# Substitutions in a minibinder against monooxygenase ycnE

The target is monooxygenase ycnE from Morganellaceae.

Target sequence: MSEIRIVATVIAKDNEVDFVKAATKSIVEPSNKDEGCLQYELHQDNANPNIFIFFEIWKDQKSLDKHNGTQHLKDFIEKIEDKIDSLDVKLISKIA

Starting binder sequence: SEEERRALEEIRQILLRLAREGLGKNYIERQMQILAMAKGVSVAAARKVLEEVRARVSVERAAAGLAQ

Backbone model:
Amino acid sequence: MSEIRIVATVIAKDNEVDFVKAATKSIVEPSNKDEGCLQYELHQDNANPNIFIFFEIWKDQKSLDKHNGTQHLKDFIEKIEDKIDSLDVKLISKIA
Amino acid sequence: SEEERRALEEIRQILLRLAREGLGKNYIERQMQILAMAKGVSVAAARKVLEEVRARVSVERAAAGLAQ
Repeated sequence: MSEIRIVATVIAKDNEVDFVKAATKSIVEPSNKDEGCLQYELHQDNANPNIFIFFEIWKDQKSLDKHNGTQHLKDFIEKIEDKIDSLDVKLISKIA
Repeated sequence: SEEERRALEEIRQILLRLAREGLGKNYIERQMQILAMAKGVSVAAARKVLEEVRARVSVERAAAGLAQ
């Protein structure tokens, strides 16, 4: 039963950067408290301030499924829906 | 394959439930991508299922509006 690693990238609309930054920061603490969360960190791209990147590690699929069903995640995604150009999710493996 | 067909049907049922609950486009897209990986099907196949789900829910809502 392998850890699940996710890179989630949020690109804010030009006029919504401050709003999206605050929203993305707000999900970090509740997500870290979700059962089975091993890592939940937020980064902003140095060259393009519109880009926000989450690095996530979940203990197993069950833990990720519980996180995906939480109200705080649903509320977060709904809050930014009309303020972003994209939200991309990549599931990745550690190969080195 | 039969395993792939079963996995896609499971994905369909989950996505139907989410779409009927009125969850937003980005949330459902996130779930489709995660489900595809978890069940070992391509994102392309799962996206096709999502398109079918969206079409089905659209028809259901139009029919419900006409029934009023």

All structures and binding changes here are computed by a predictive model, not measured.

(1) Q31K is predicted to weaken binding sharply. In the starting binder, which serves as the first parent sequence, Q31 lies in helix 2 and rests against target N68. With lysine there, the model cannot place the binder reliably, which suggests that a positive charge is poorly tolerated at this spot. Q31 is retained.

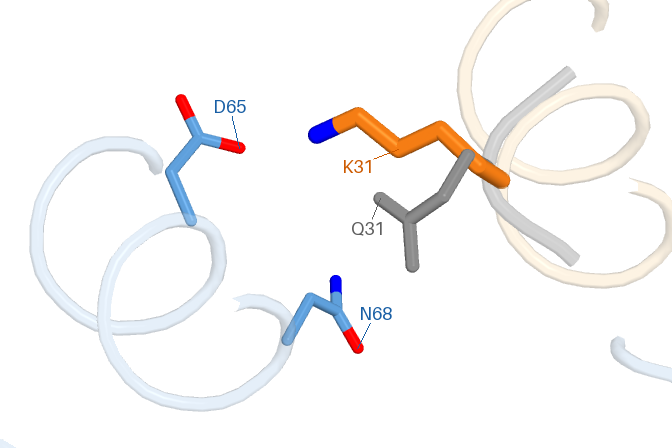
Q31K beside target D65 and N68, with the old side chain in gray, the new one in orange and target residues in blue. Only one of the repeated predictions is pictured each time, with dashes for its possible hydrogen bonds; the description keeps to bonds found in a majority of the models.

(2) N26L makes computed binding go up. The asparagine, in helix 2, hydrogen-bonds to target E81 and lies against E81 and L87. Leucine gives up that bond but extends the packing to target I77, I80 and I84, a hydrophobic patch that probably suits it better than a polar amide. The backbone of binder K25 also loses its bond to target E81, while binder R30 and Q33 gain contacts with target L87, and binder I34 with target V89. This mutant becomes the parent sequence.

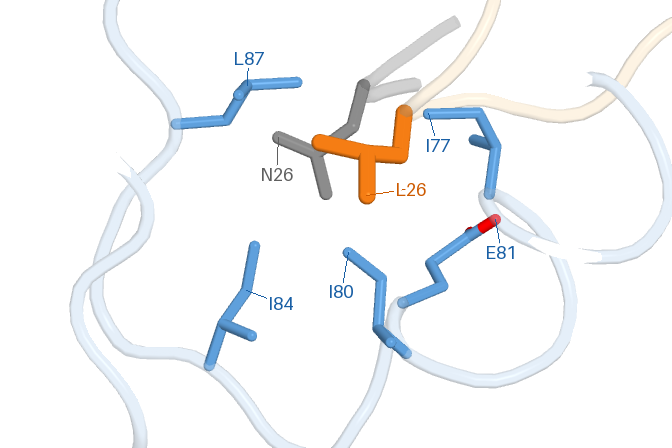
N26L with target I77, I80, E81, I84 and L87.

(3) The I34W mutant is far less likely to bind, by the model, and is discarded. Binder I34, in helix 2, sits against V89 and L91 on a target strand. Tryptophan leaves no dependable binding arrangement, plausibly because its rigid double ring is too large for the space.

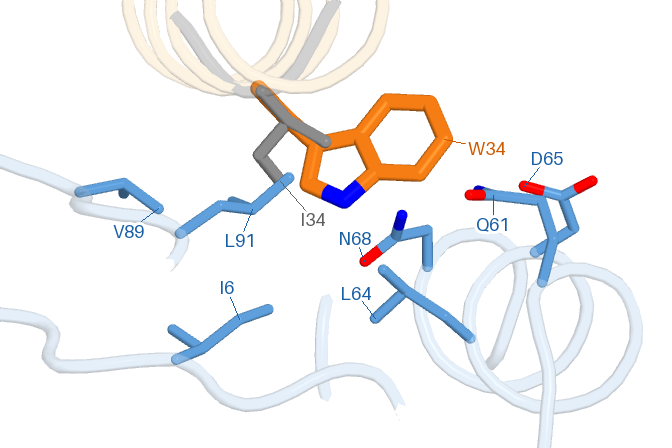
I34W laid onto the parent's pose, with target I6, Q61, L64, D65, N68, V89 and L91.

(4) L26V leaves computed binding about level. Valine no longer reaches target I80 but still meets I77, E81, I84 and L87, so a somewhat shorter hydrophobic side chain appears to cover enough of the patch. The parent sequence keeps L26.

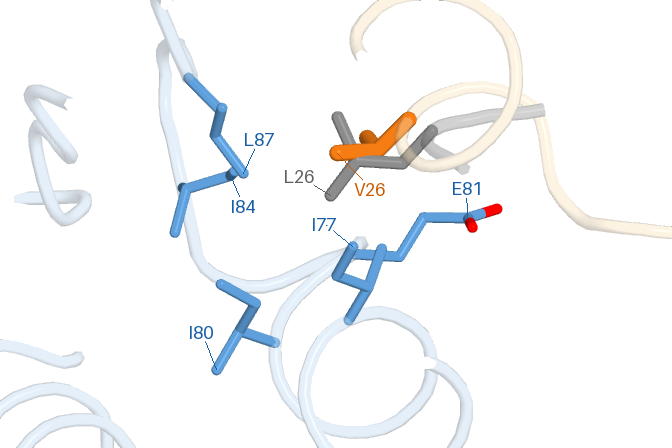
L26V with target I77, I80, E81, I84 and L87.

(5) Y27R gives a much poorer predicted binder. Binder Y27, in helix 2, hydrogen-bonds to the backbone of target N68 and leans on N68 and K74, whereas the mutant's placement is uncertain. A flexible cation probably replaces the ring badly, especially next to the positively charged target K74. Y27 stays.

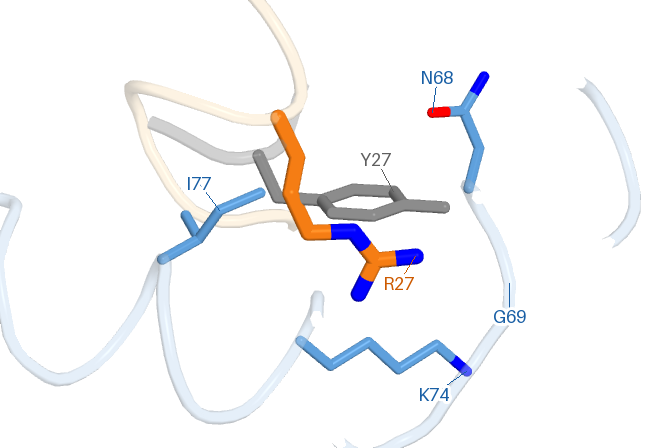
Y27R with target N68, G69, K74 and I77.

(6) With I34R, computed binding goes down steeply. The isoleucine's packing against target V89 and L91 gives way to a complex that the model cannot settle. As with tryptophan, size may be the obstacle, compounded here by a charge next to nonpolar side chains. The substitution is dropped.

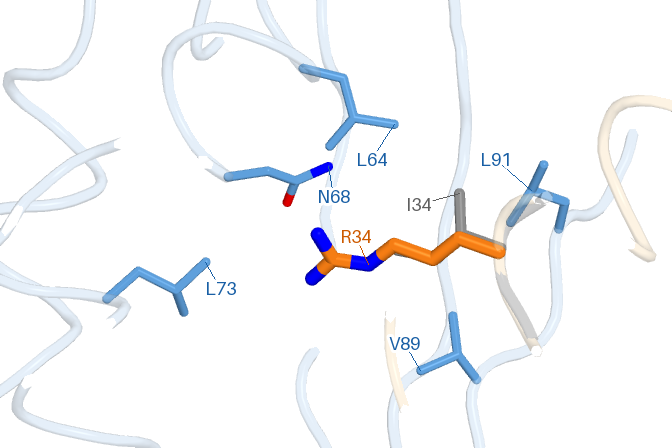
I34R laid onto the parent's pose, with target L64, N68, L73, V89 and L91.

(7) A38L is predicted to boost binding. The small alanine in helix 2 only grazes target L91, while leucine packs against both L91 and Q61 of the target. The longer side chain seems to fill space that a methyl group leaves open. L38 joins L26 in the parent sequence.

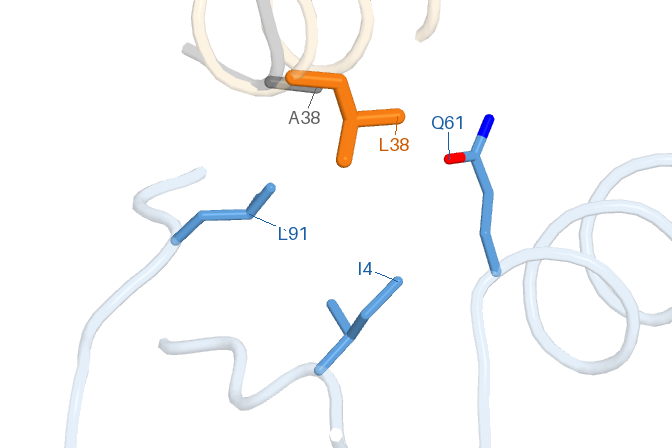
A38L with target I4, Q61 and L91.

(8) Q31L is predicted to diminish binding greatly and is not kept. Leucine touches target N68 just as glutamine does. Elsewhere, binder L23, in the loop before helix 2, loses target K74, and binder Q33 gains packing against target V89. These modest shifts do not clearly explain so large a drop, although a branched side chain may fit awkwardly here.

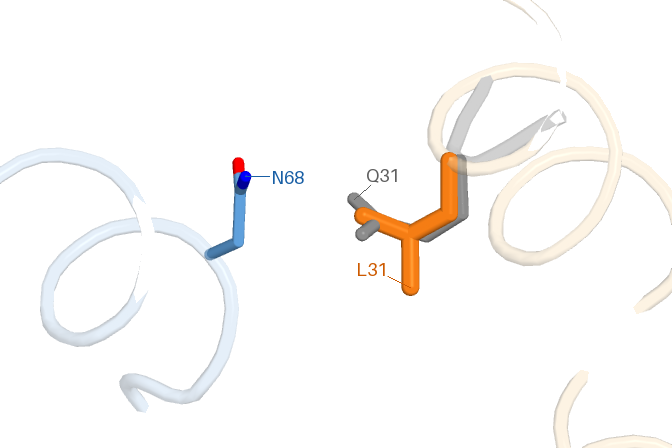
Q31L with target N68.

(9) Q31M has little effect on predicted binding, and the parent sequence stands. Methionine preserves the contact with target N68. Like glutamine it is uncharged and slender near the backbone, which may explain why it is tolerated where lysine and leucine are not.

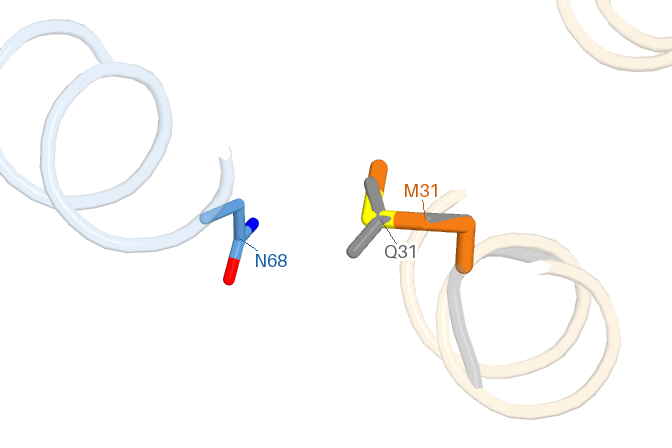
Q31M with target N68.

(10) The L26A mutant is a poorer predicted binder. Alanine keeps target E81 but loses I77, I80, I84 and L87, and binder R30 parts from target L73. New hydrogen bonds to target E81 from the backbone of binder K25 and A26 apparently cannot make up for the lost hydrophobic packing. L26 is retained.

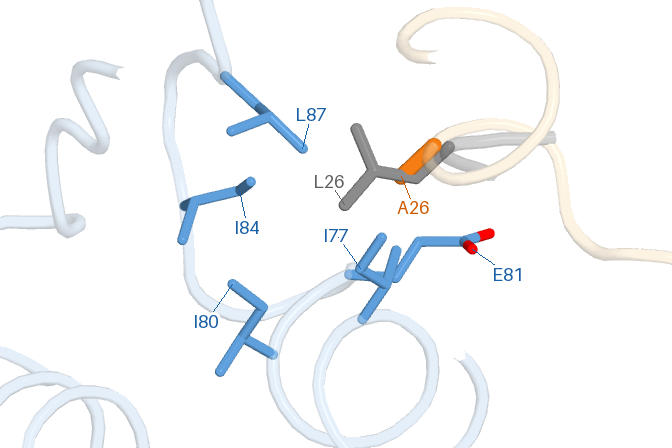
L26A with target I77, I80, E81, I84 and L87.

(11) Q33K leaves the binder about as likely to bind, by the model. Binder Q33, in helix 2, hydrogen-bonds to the backbone of target L87 and V89, whereas lysine only brushes L87. Binder L26 gains a backbone bond to target E81 but loses target I80, and binder R30 loses target L73. The level outcome suggests that the Q33 bonds are dispensable, though the parent sequence keeps glutamine.

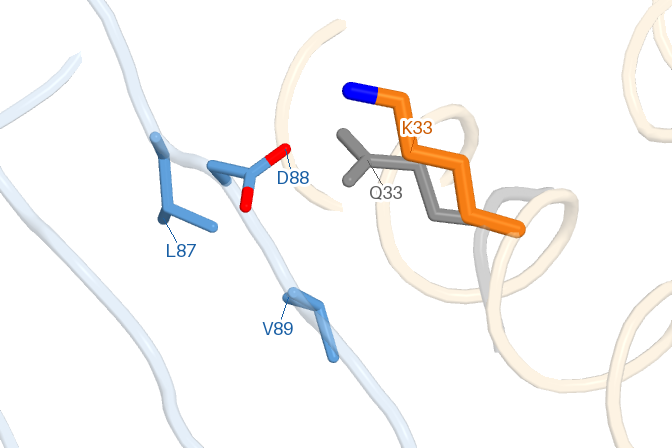
Q33K with target L87, D88 and V89.

(12) Y27W is predicted to weaken binding severely. Tryptophan preserves the bond to the target N68 backbone and the contact with target K74, and adds target I77. However, binder L23 loses target K74, and binder I34 loses target V89. The larger ring may displace the binder enough to loosen packing on either side. The mutant is set aside.

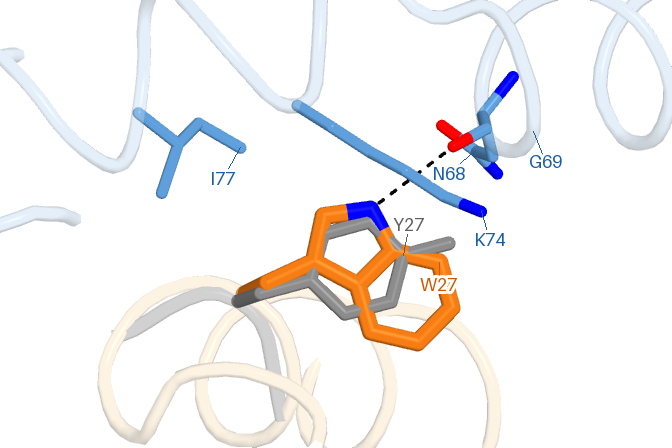
Y27W with target N68, G69, K74 and I77.

(13) With G24N, computed binding goes down. Binder G24, in the loop, makes only slight contact with target E81. Asparagine forms a hydrogen bond to that glutamate, but the neighbouring binder L23 comes away from target K74. Glycine may permit a loop shape that matters more than the added bond, and it stays in the parent sequence.

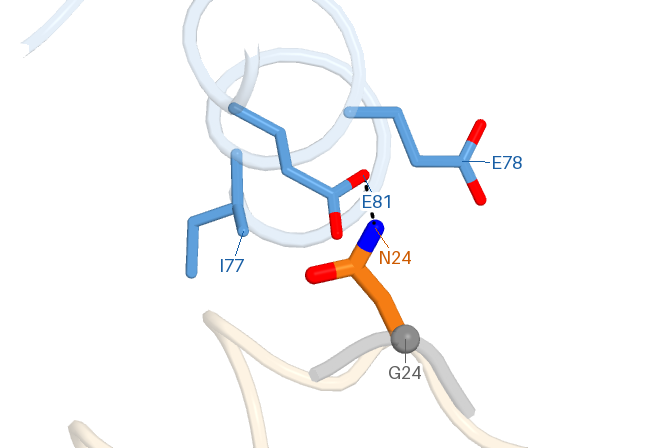
G24N with target I77, E78 and E81.

(14) M37Q is predicted to strengthen binding. The methionine, in helix 2, lies across target V89, K90 and L91. Glutamine still packs against K90 and L91 and adds hydrogen bonds to the backbone of V89 and L91. Its amide can both donate and accept, which probably suits the exposed backbone groups of this target strand. Q37 is carried forward with L26 and L38.

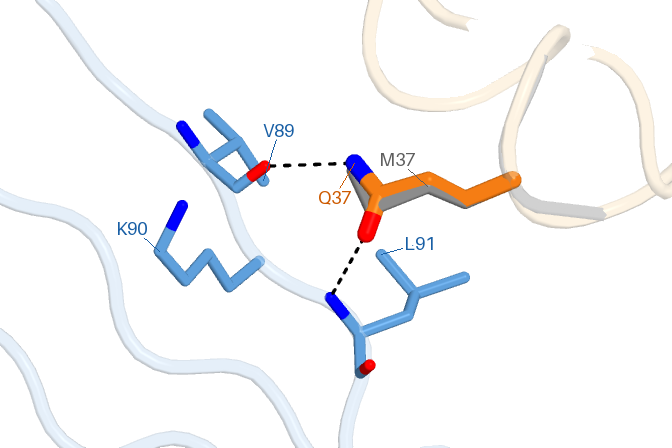
M37Q with target V89, K90 and L91.

(15) I34R, made in the updated parent sequence, again gives a far poorer predicted binder. Here binder I34 rests on target V89, and arginine once more yields no trustworthy complex. The nearby substitutions at binder positions 37 and 38 evidently do not make a long, charged side chain acceptable, so I34 remains.

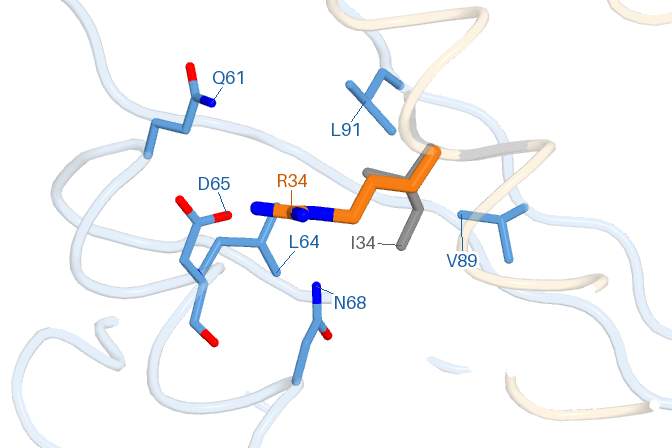
I34R laid onto the parent's pose, with target Q61, L64, D65, N68, V89 and L91.

(16) Q31M, also repeated in this parent sequence, leaves computed binding essentially unchanged. Either side chain touches target N68, and with methionine the backbone of binder L26 gains a bond to target E81. The amide at position 31 again seems unnecessary, but the substitution is not adopted.

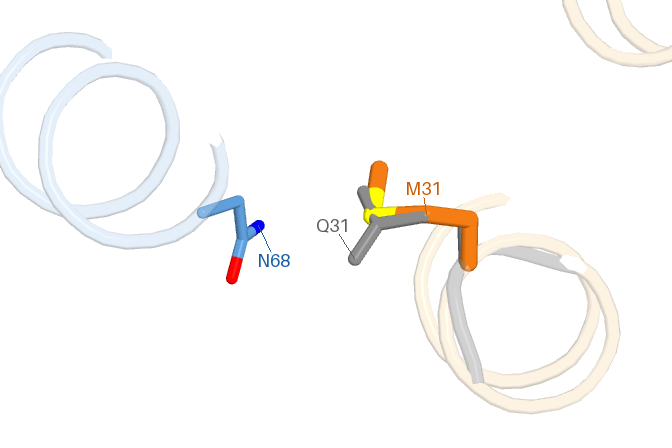
Q31M beside target N68.

(17) R30M is predicted neither to boost nor to diminish binding appreciably. Binder R30, in helix 2, hydrogen-bonds to target N68 and lies against L73 and L87; methionine instead packs against target N68, I77 and L87. Binder Q31 loses target N68, while the binder L26 backbone bonds to target E81. The new contacts may offset the lost ones. R30 is kept.

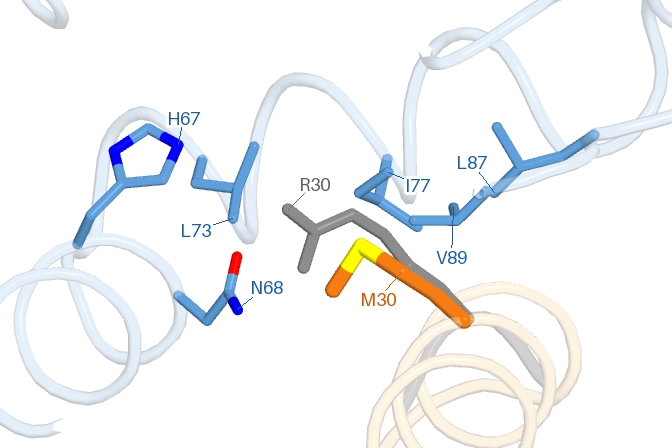
R30M with target H67, N68, L73, I77, L87 and V89.

(18) Computed binding holds steady with Q13E. This position lies in binder helix 1, where neither glutamine nor glutamate makes lasting contact with the target, so the added charge probably has little to act on. The parent sequence is unchanged.

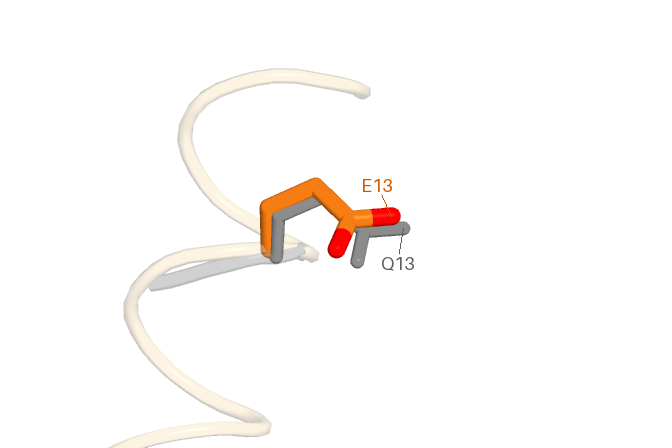
Q13E, with no target residue near enough to be drawn.

(19) The Q37L mutant is much less likely to bind, by the model. Leucine lies against target V89, K90 and L91, as methionine does, but cannot form glutamine's hydrogen bonds to the strand backbone. Both nonpolar residues fare worse than glutamine, which supports the inference that those bonds matter. Q37 is retained.

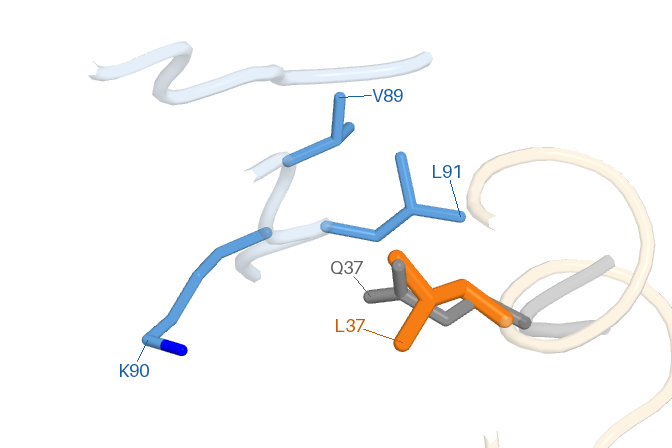
Q37L with target V89, K90 and L91.

The best design overall is N26L/M37Q/A38L, a far better predicted binder than the starting sequence, with a confidently modelled interface.

Final binder sequence: SEEERRALEEIRQILLRLAREGLGKLYIERQMQILAQLKGVSVAAARKVLEEVRARVSVERAAAGLAQ

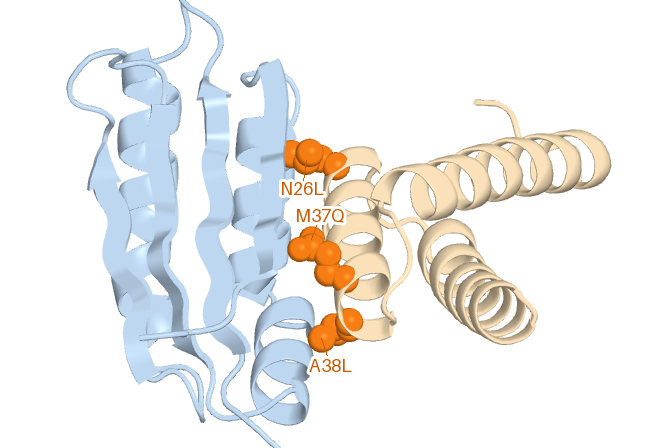
The whole final complex, with the target in pale blue, the binder in pale orange and the side chains of N26L/M37Q/A38L as orange spheres.

Against this target, the predictions favor a binder whose helix 2 combines hydrophobic packing with hydrogen bonds to the target backbone. Binder position 26 does best with a medium-sized aliphatic side chain, leucine or valine, on the patch around target I77, I84 and L87. Position 27 favors tyrosine, bonded to the target N68 backbone and resting on target K74. Along the target strand, the preferred binder residues are isoleucine at 34 against V89, glutamine at 37 bonded to the backbone of V89 and L91, and leucine at 38 reaching L91 and the helical Q61. Binder position 31 accepts glutamine or methionine, and the loop fares better with glycine than asparagine at 24. Methionine at 30, lysine at 33 and glutamate at 13 are each tolerated without benefit.

The predictions disfavor bulky or positively charged replacements at binder positions 27 and 34, lysine or leucine at 31, a very small or polar residue at 26, and a nonpolar one at 37. An added hydrogen bond or contact is not enough by itself, since several mutants that gain one while losing packing elsewhere are poorer predicted binders.